Side-chain replacements in a minibinder for tRNA-intron lyase

The starting design was a 69-residue minibinder that lay against a TACK group tRNA-intron lyase, pairing its strands with the target's backbone. All structures and effects described here came from a predictive model and were not measured, so real binding may differ.

Target sequence, possibly a single domain: MEIEKIIQAVLEDGEITAKPDEISLKYLGKGYGVREDERIKYSPIEALYLTEIGKMEISDGSGGKLSFQELLRRLRQKDPNIWRDYVVYRDLRKRRYVVKEGFGKELRFRVFERGKYGKEPAKYLVVPIFEGRDVPIKKLEEWMAISRKMRKELVIAVVDRRNEVIYYKASLVDLRNV

Starting design: MKKLVLEVPYDGEVSVIIYDADGKIVKKFSIKSSGNKTYKPSALLDDDKDYSISFERFDGEGYVYIEEV

Predicted structure:
């Protein structure tokens, strides 16, 4: 029986980082984290996922280990939508998509076509929303316009009360230029 | 004017609700597509008015377009 190494990360000054080593570089190649000089920095959502699946251990400044629930609780204080966004991230990762930070709080994720990370740019922009909550149509139009300009497909990810995700494709159609 | 189109390309069930600025329903799409038929219901929306949209969970994928008319 082999015990697989896990990423040893530190939460310091609001940032979650690890030193580049065999395991953290392996996961960097799978699209987890961004290398910054002599460290790899993880988004809060990447850290939540890696912790939940048992691939990351996070120590705080006191030397104590943060559980998934403790990390989530801290993150929710700063971002009330973190759970909704995490549910979408987790679903996409379980479907074998590579998921990276998008453009702000609403165009939340850039998502790569399966097997294309490192080969082609991200294909999708994903917007998480809750089932049954209304969204201004001007906002939807704005997302559609930005996605078209960036040559990406807009996807609305609807999270239901059971934390399951349903995906809707959305676009602007400009028939005057076709 | 704007035209919002909901497309259900095949086997699927999609529900979407459009509200006016007062929160009143102005259009509700409840589409159950079966077999080899594509449904493309639409709603015509004034450029001068504010609307919102909610997505309701059903089986299958949906597609949403917005067109100028």
């Amino acid at each position: 029986m082999e015990i697989e190494k896990i990423i040893q990360a530190v939460l310091e000054d609001g940032e979650i980082t690890a030193k580049p080593d065999e395991i953290s570089l392996k996961y960097l190649g799978k699209g987890y984290g961004v290398r910054e000089d002599e460290r790899i920095k993880y988004s809060p959502i990447e850290a939540l996922y890696l912790t939940e699946i048992g691939k990351m251990e996070i120590s705080d400044g006191s030397g104590g280990k943060l559980s998934f629930q403790e990390l989530l609780r801290r993150l929710r204080q700063k971002d009330p939508n973190i759970w909704r966004d995490y549910v979408v991230y987790r679903d996409l990762r379980k479907r074998r998509y590579v998921v990276k930070e998008g453009f702000g709080k609403e165009l939340r994720f850039r998502v790569f076509e399966r097997g294309k990370y490192g080969k082609e740019p991200a294909k999708y922009l994903v917007v998480p929303i809750f089932e049954g909550r209304d969204v201004p149509i001007k906002k939807l139009e704005e997302w559609m316009a930005i996605s078209r300009k960036m040559r990406k497909e807009l996807v609305i990810a609807v999270v239901d009360r059971r934390n399951e995700v349903i995906y809707y494709k959305a676009s602007l159609v400009d028939l005057r230029n076709v | 004017m704007k035209k919002l189109v909901l497309e259900v390309p095949y086997d699927g069930e999609v529900s979407v609700i459009i509200y006016d600025a007062d929160g009143k329903i102005v259009k509700k799409f409840s589409i159950k597509s079966s077999g080899n038929k594509t449904y493309k219901p639409s709603a015509l929306l004034d450029d001068d008015k504010d609307y919102s949209i909610s997505f309701e969970r059903f089986d299958g994928e949906g597609y949403v377009y917005i067109e100028e008319v």

Binder strand 6 ran along the target strand from Lys169 to Val173, with Ile66 against Leu140, Glu141 and Met144 of a target helix. Strand 5 and the loop before it followed target residues Gly132 to Ile137, placing Ile53 on Val135 and Ile137, and Phe55 on Ile129, Val158 and Tyr168. Binder Lys2 and Asp50 formed salt bridges with target Glu141 and Lys138, respectively. Below, residues numbered up to 69 belong to the binder and higher ones to the target. Each mutant was compared with the parent sequence, meaning the best design up to then.

Introduced into the starting design, lysine in place of Ile53 and valine in place of Ile66 produced a large predicted loss in binding. The model could not place this mutant reliably. Both isoleucines had rested on hydrophobic target side chains, so burying a charge at 53 or shortening 66 could have been responsible.

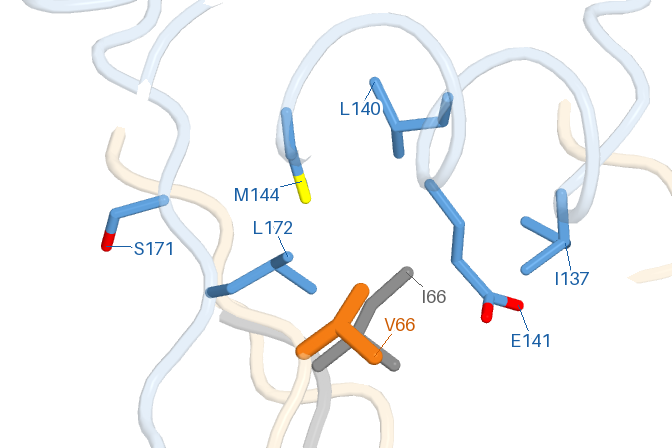
Valine in place of Ile66 near target Leu140, Glu141 and Met144, with the old side chain gray, the new one orange and the target blue. The close-ups each come from a single predicted structure, whose polar contacts are dashed; a bond that most other predictions lack is treated as absent in the text.

Owing to threonine in place of Ile18 and serine in place of Glu68, the modelled complex weakened. The original residues had only grazed target Ile137 and Arg176, and neither replacement kept a lasting contact. Ser52 and Ser54 also let go of target Asp134. Such marginal contacts offered little explanation.

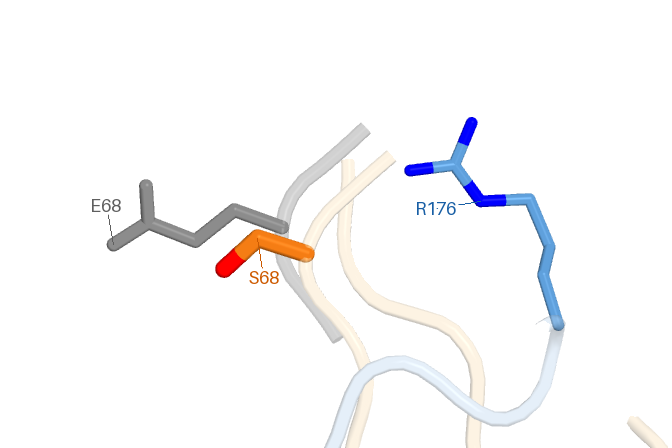
Serine in place of Glu68, with target Arg176.

With phenylalanine in place of Leu4 and alanine in place of Val64, predicted affinity fell. Phe4 brushed target Leu140 instead of Ile137, and the Asp134 contacts of Ser52 and Ser54 were again lost. Ala64 kept the backbone hydrogen bonds to Lys169 and Ser171, so strand pairing at this position did not account for the decline.

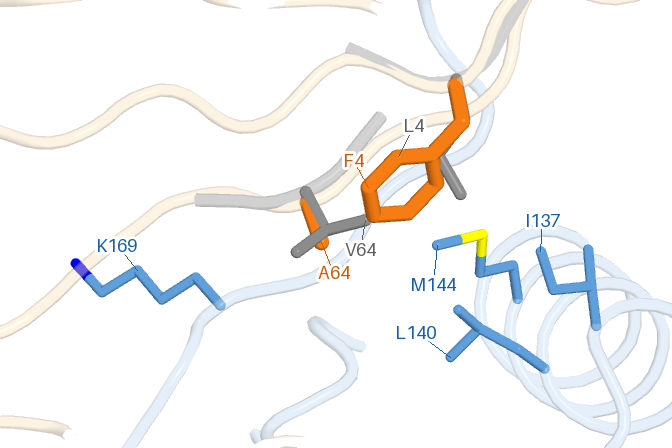
Alanine in place of Val64 and phenylalanine in place of Leu4, with target Ile137, Leu140, Met144 and Lys169.

Relative to the parent sequence, alanine in place of Ile53 and threonine in place of Ile66 seemed to strongly disfavor complex formation. No dependable binding arrangement emerged. Both replacements removed hydrophobic bulk, which suggested that the surface around target Val135, Ile137 and Met144 needed to stay covered.

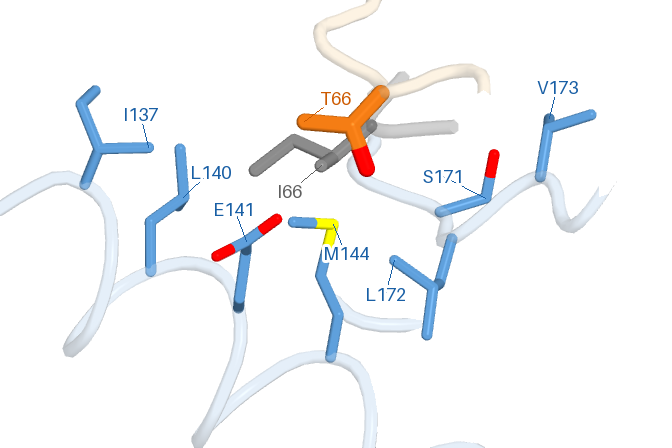
Threonine in place of Ile66, with target Leu140, Glu141 and Met144.

Engineered into the parent sequence, glutamate in place of Lys2 and glutamine in place of Arg57 greatly loosened predicted binding. The binder's position became uncertain. Gln57 removed a positive charge that had sat near target Arg162, but Glu2 put a negative charge where lysine had paired with Glu141. That repulsion was a plausible cause, though it was not tested alone.

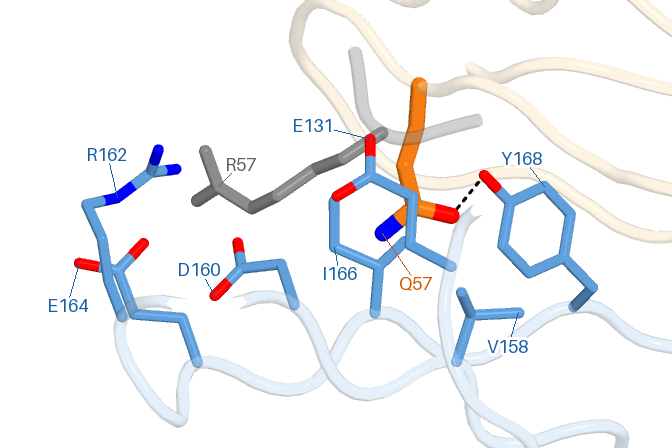
Glutamine in place of Arg57, with target Glu131, Arg162 and Ile166.

Introduced together, tryptophan in place of Ile53 and histidine in place of Tyr65 produced a large loss in computed binding. Trp53 kept its contacts with target Val135 and Ile137 and reached Leu140, while His65 still lay on Val173. Ser52 and Ser54 left Asp134, perhaps because the bulky ring disturbed the fit of strand 5.

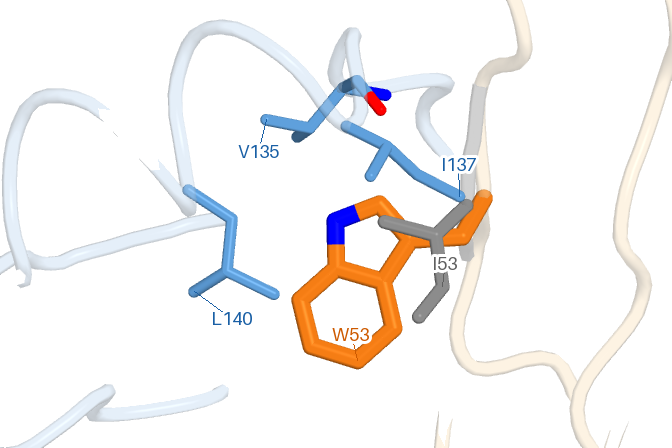
Tryptophan in place of Ile53, with target Val135, Ile137 and Leu140.

Owing to phenylalanine in place of Leu45 and valine in place of Ile53, the complex was predicted to weaken. Phe45 met target Ile137 as leucine had. Val53 kept its backbone bond to Val135 but no longer packed against it, and Lys2 lost its packing on Glu141. With the earlier mutants, this hinted that isoleucine's size and shape suited position 53.

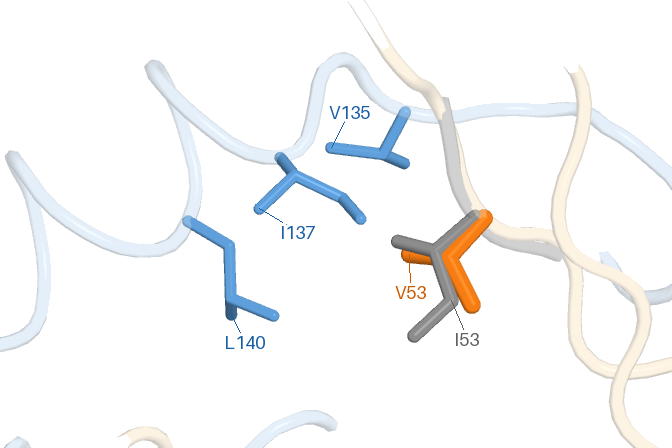
Valine in place of Ile53, with target Val135, Ile137 and Leu140.

With tryptophan in place of Val64 and asparagine in place of Tyr65, expected affinity dropped. Trp64 spread across target Leu140, Met144, Leu154, Ile156, Tyr168 and Ala170, and hydrogen bonded to the Tyr168 backbone. Asn65, however, only skimmed Val173, and Ser52 and Ser54 left Asp134. Either the lost contacts outweighed the new packing or tryptophan was itself a poor fit.

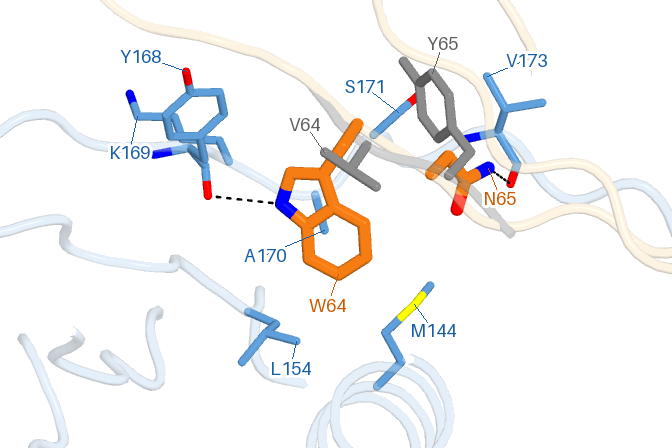
Tryptophan in place of Val64 and asparagine in place of Tyr65, with target Met144, Leu154, Tyr168 and Val173.

Relative to the parent sequence, lysine in place of Ile66 and alanine in place of Glu67 appeared to heavily disfavor the modelled complex. The binder shifted, and both positions lost their hold on target Val173, which now paired with Lys3. A charged side chain was probably ill suited to the site by Leu140 and Met144.

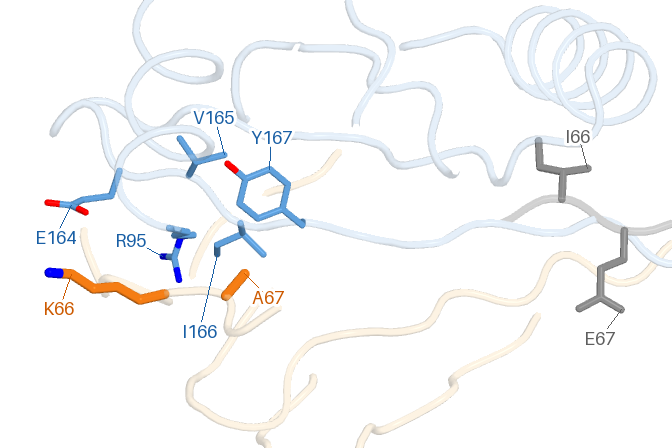
Lysine in place of Ile66 and alanine in place of Glu67, with target Glu164 and Ile166, the old binder overlaid on the new pose.

Engineered into the parent sequence, alanine in place of Val14 and serine in place of Phe58 tightened predicted binding. Ala14, in strand 2, settled against target Tyr168, which valine had only grazed. Ser58, in a loop, lightly touched Tyr168 as well as Ile166. Smaller side chains may have allowed a closer approach, though their separate effects were unknown. This mutant became the parent sequence.

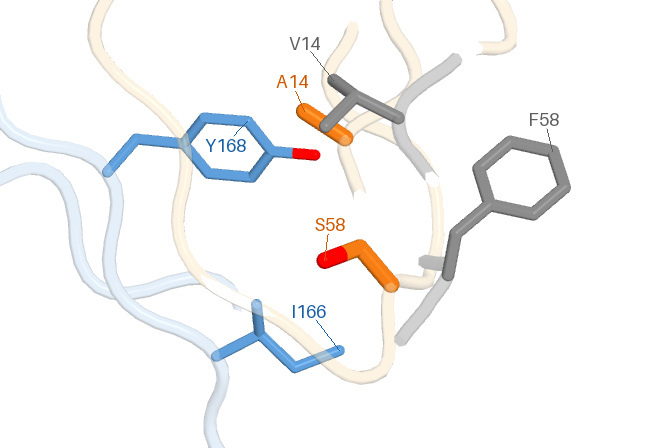
Serine in place of Phe58 and alanine in place of Val14, with target Ile166 and Tyr168.

Introduced into this new parent, lysine in place of Phe55 and tyrosine in place of Arg57 produced a steep predicted loss in binding. Lys55 hydrogen bonded to target Tyr168 but no longer reached Ile129, and Tyr57 gave up the packing that arginine had by then made on Ile166. The new bond probably could not repay placing a charge in a hydrophobic site.

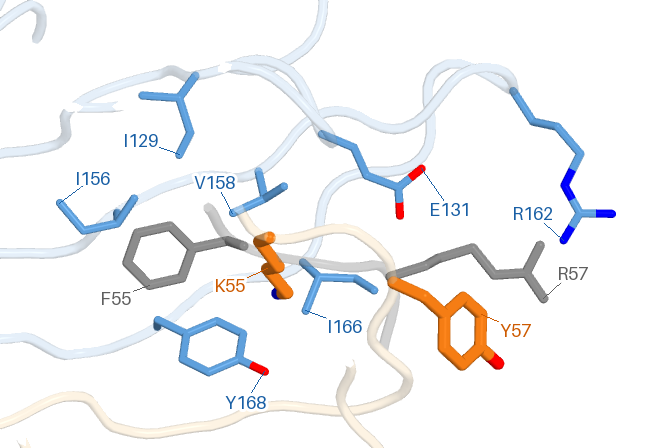
Lysine in place of Phe55 and tyrosine in place of Arg57, with target Ile129, Val158, Ile166 and Tyr168.

Owing to histidine in place of Phe55 and isoleucine in place of Val64, the computed complex weakened. Ile64 reproduced valine's contacts, whereas His55 kept target Val158 and Tyr168 but lost Ile129. Both polar replacements at 55 had thus missed Ile129, suggesting that the site preferred a full nonpolar ring.

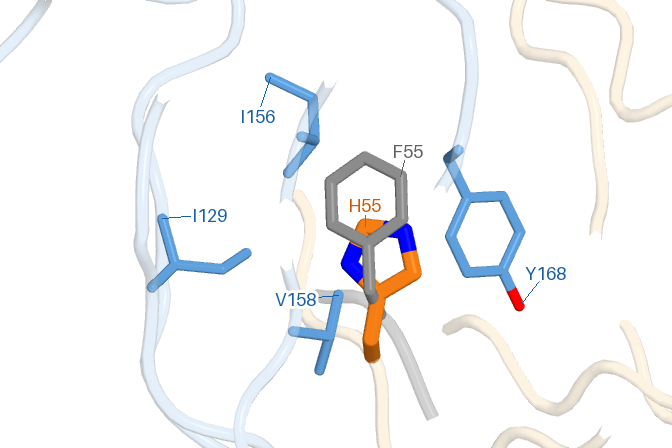
Histidine in place of Phe55, with target Ile129, Val158 and Tyr168.

With tryptophan in place of Tyr65 and glutamate in place of Ile66, predicted affinity fell sharply. The binder moved, neither new residue held the target, and strand 6 lost its pairing with Lys169. Glutamate would have brought a negative charge beside target Glu141 and Met144, a likely mismatch.

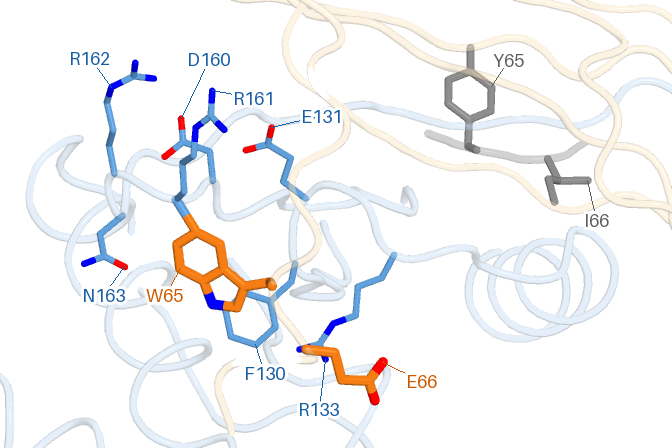
Tryptophan in place of Tyr65 and glutamate in place of Ile66, with target Glu131, Arg133 and Arg161, the old binder overlaid on the new pose.

Relative to the parent sequence, arginine in place of Lys2 and tryptophan in place of Val64 seemed to strongly disfavor complex formation. Arg2 kept the salt bridge to target Glu141 but not the packing. Trp64 again made broad hydrophobic contact, this time losing the backbone bond to Ser171. Since both Trp64 mutants fared poorly, the ring may have been too large to sit between the chains.

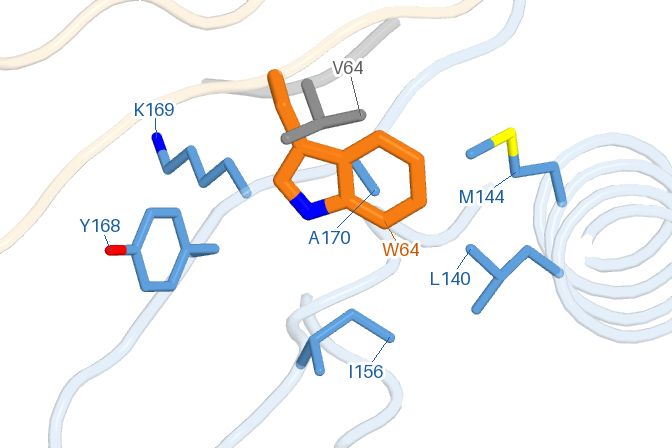
Tryptophan in place of Val64, with target Leu140, Met144, Ile156 and Tyr168.

Engineered into the parent sequence, alanine in place of Gly60 and aspartate in place of Glu61 tightened modelled binding. Ala60 brushed target Ile166, as glycine had. Glu61 had made no lasting contact, but the shorter Asp61 lay against Tyr167 and hydrogen bonded to its backbone. This probably secured the loop leading into strand 6, and alanine may have stiffened it. Both replacements were carried forward.

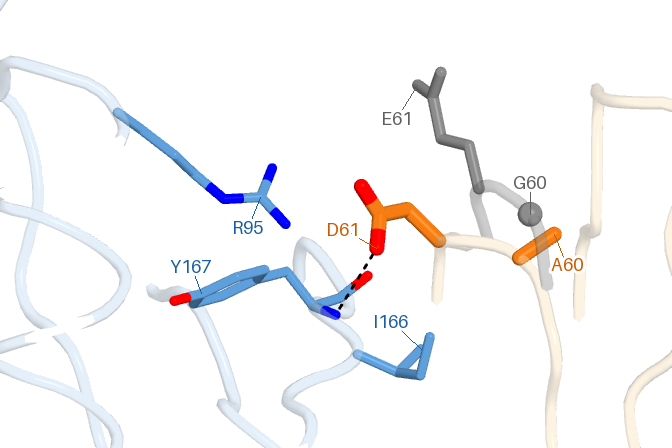
Aspartate in place of Glu61 and alanine in place of Gly60, with target Arg95, Ile166 and Tyr167.

Introduced into that parent, threonine in place of Ser52 and threonine in place of Asp59 produced essentially no net change in predicted binding. Thr52 packed against target Val135 and Pro136, which serine had only skimmed, while position 59 stayed at the fringe of Ile166. Neither replacement was kept.

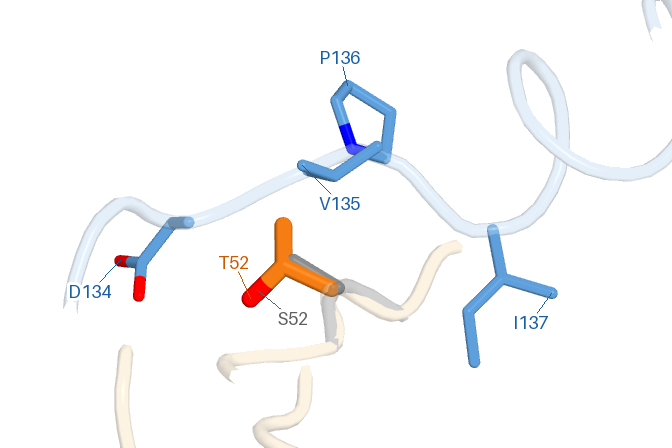
Threonine in place of Ser52, with target Asp134, Val135 and Pro136.

Owing to leucine in place of Ser30 and threonine in place of Ser52, the complex was predicted to change little. Position 30 made no lasting target contact with either residue. Thr52 rested on target Asp134, Val135 and Pro136, while Tyr19 left Asp134. Position 52 appeared to tolerate threonine without benefit, and the parent sequence stood.

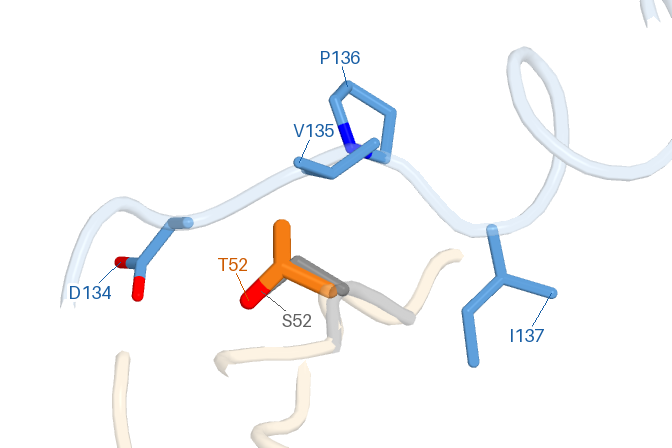
Threonine in place of Ser52, with target Asp134, Val135, Pro136 and Ile137.

The best design carried Ala14, Ser58, Ala60 and Asp61. It was predicted to bind far better than the start, and its interface was modelled with confidence.

Final sequence: MKKLVLEVPYDGEASVIIYDADGKIVKKFSIKSSGNKTYKPSALLDDDKDYSISFERSDADGYVYIEEV

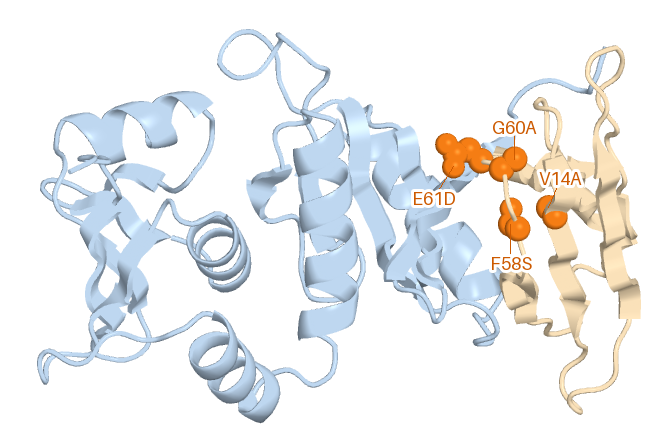
The final complex, with the target pale blue, the binder pale orange and the side chains that differ from the start as orange spheres.

The predictions favored a binder that paired its backbone with both the target's Gly132 to Ile137 stretch and its Tyr167 to Val173 strand. Closely fitted hydrophobic side chains appeared to carry the interface: Ile53 on Val135 and Ile137, Phe55 on Ile129, Val158 and Tyr168, Val64 on Ala170, and Ile66 by Met144 and Leu172. Tyr65 covered Val173, while Lys2 and Asp50 complemented Glu141 and Lys138. The gains came near target Ile166 to Tyr168, with small residues at 14, 58 and 60 and an aspartate at 61 that reached the target backbone.

The predictions argued against charged or polar residues at 53, 55 and 66, smaller side chains at 53, 64 and 66, tryptophan at 53 or 64, and an acid at 2. Because every mutant carried two replacements, these preferences were inferences, but added contacts alone did not reliably improve predicted binding.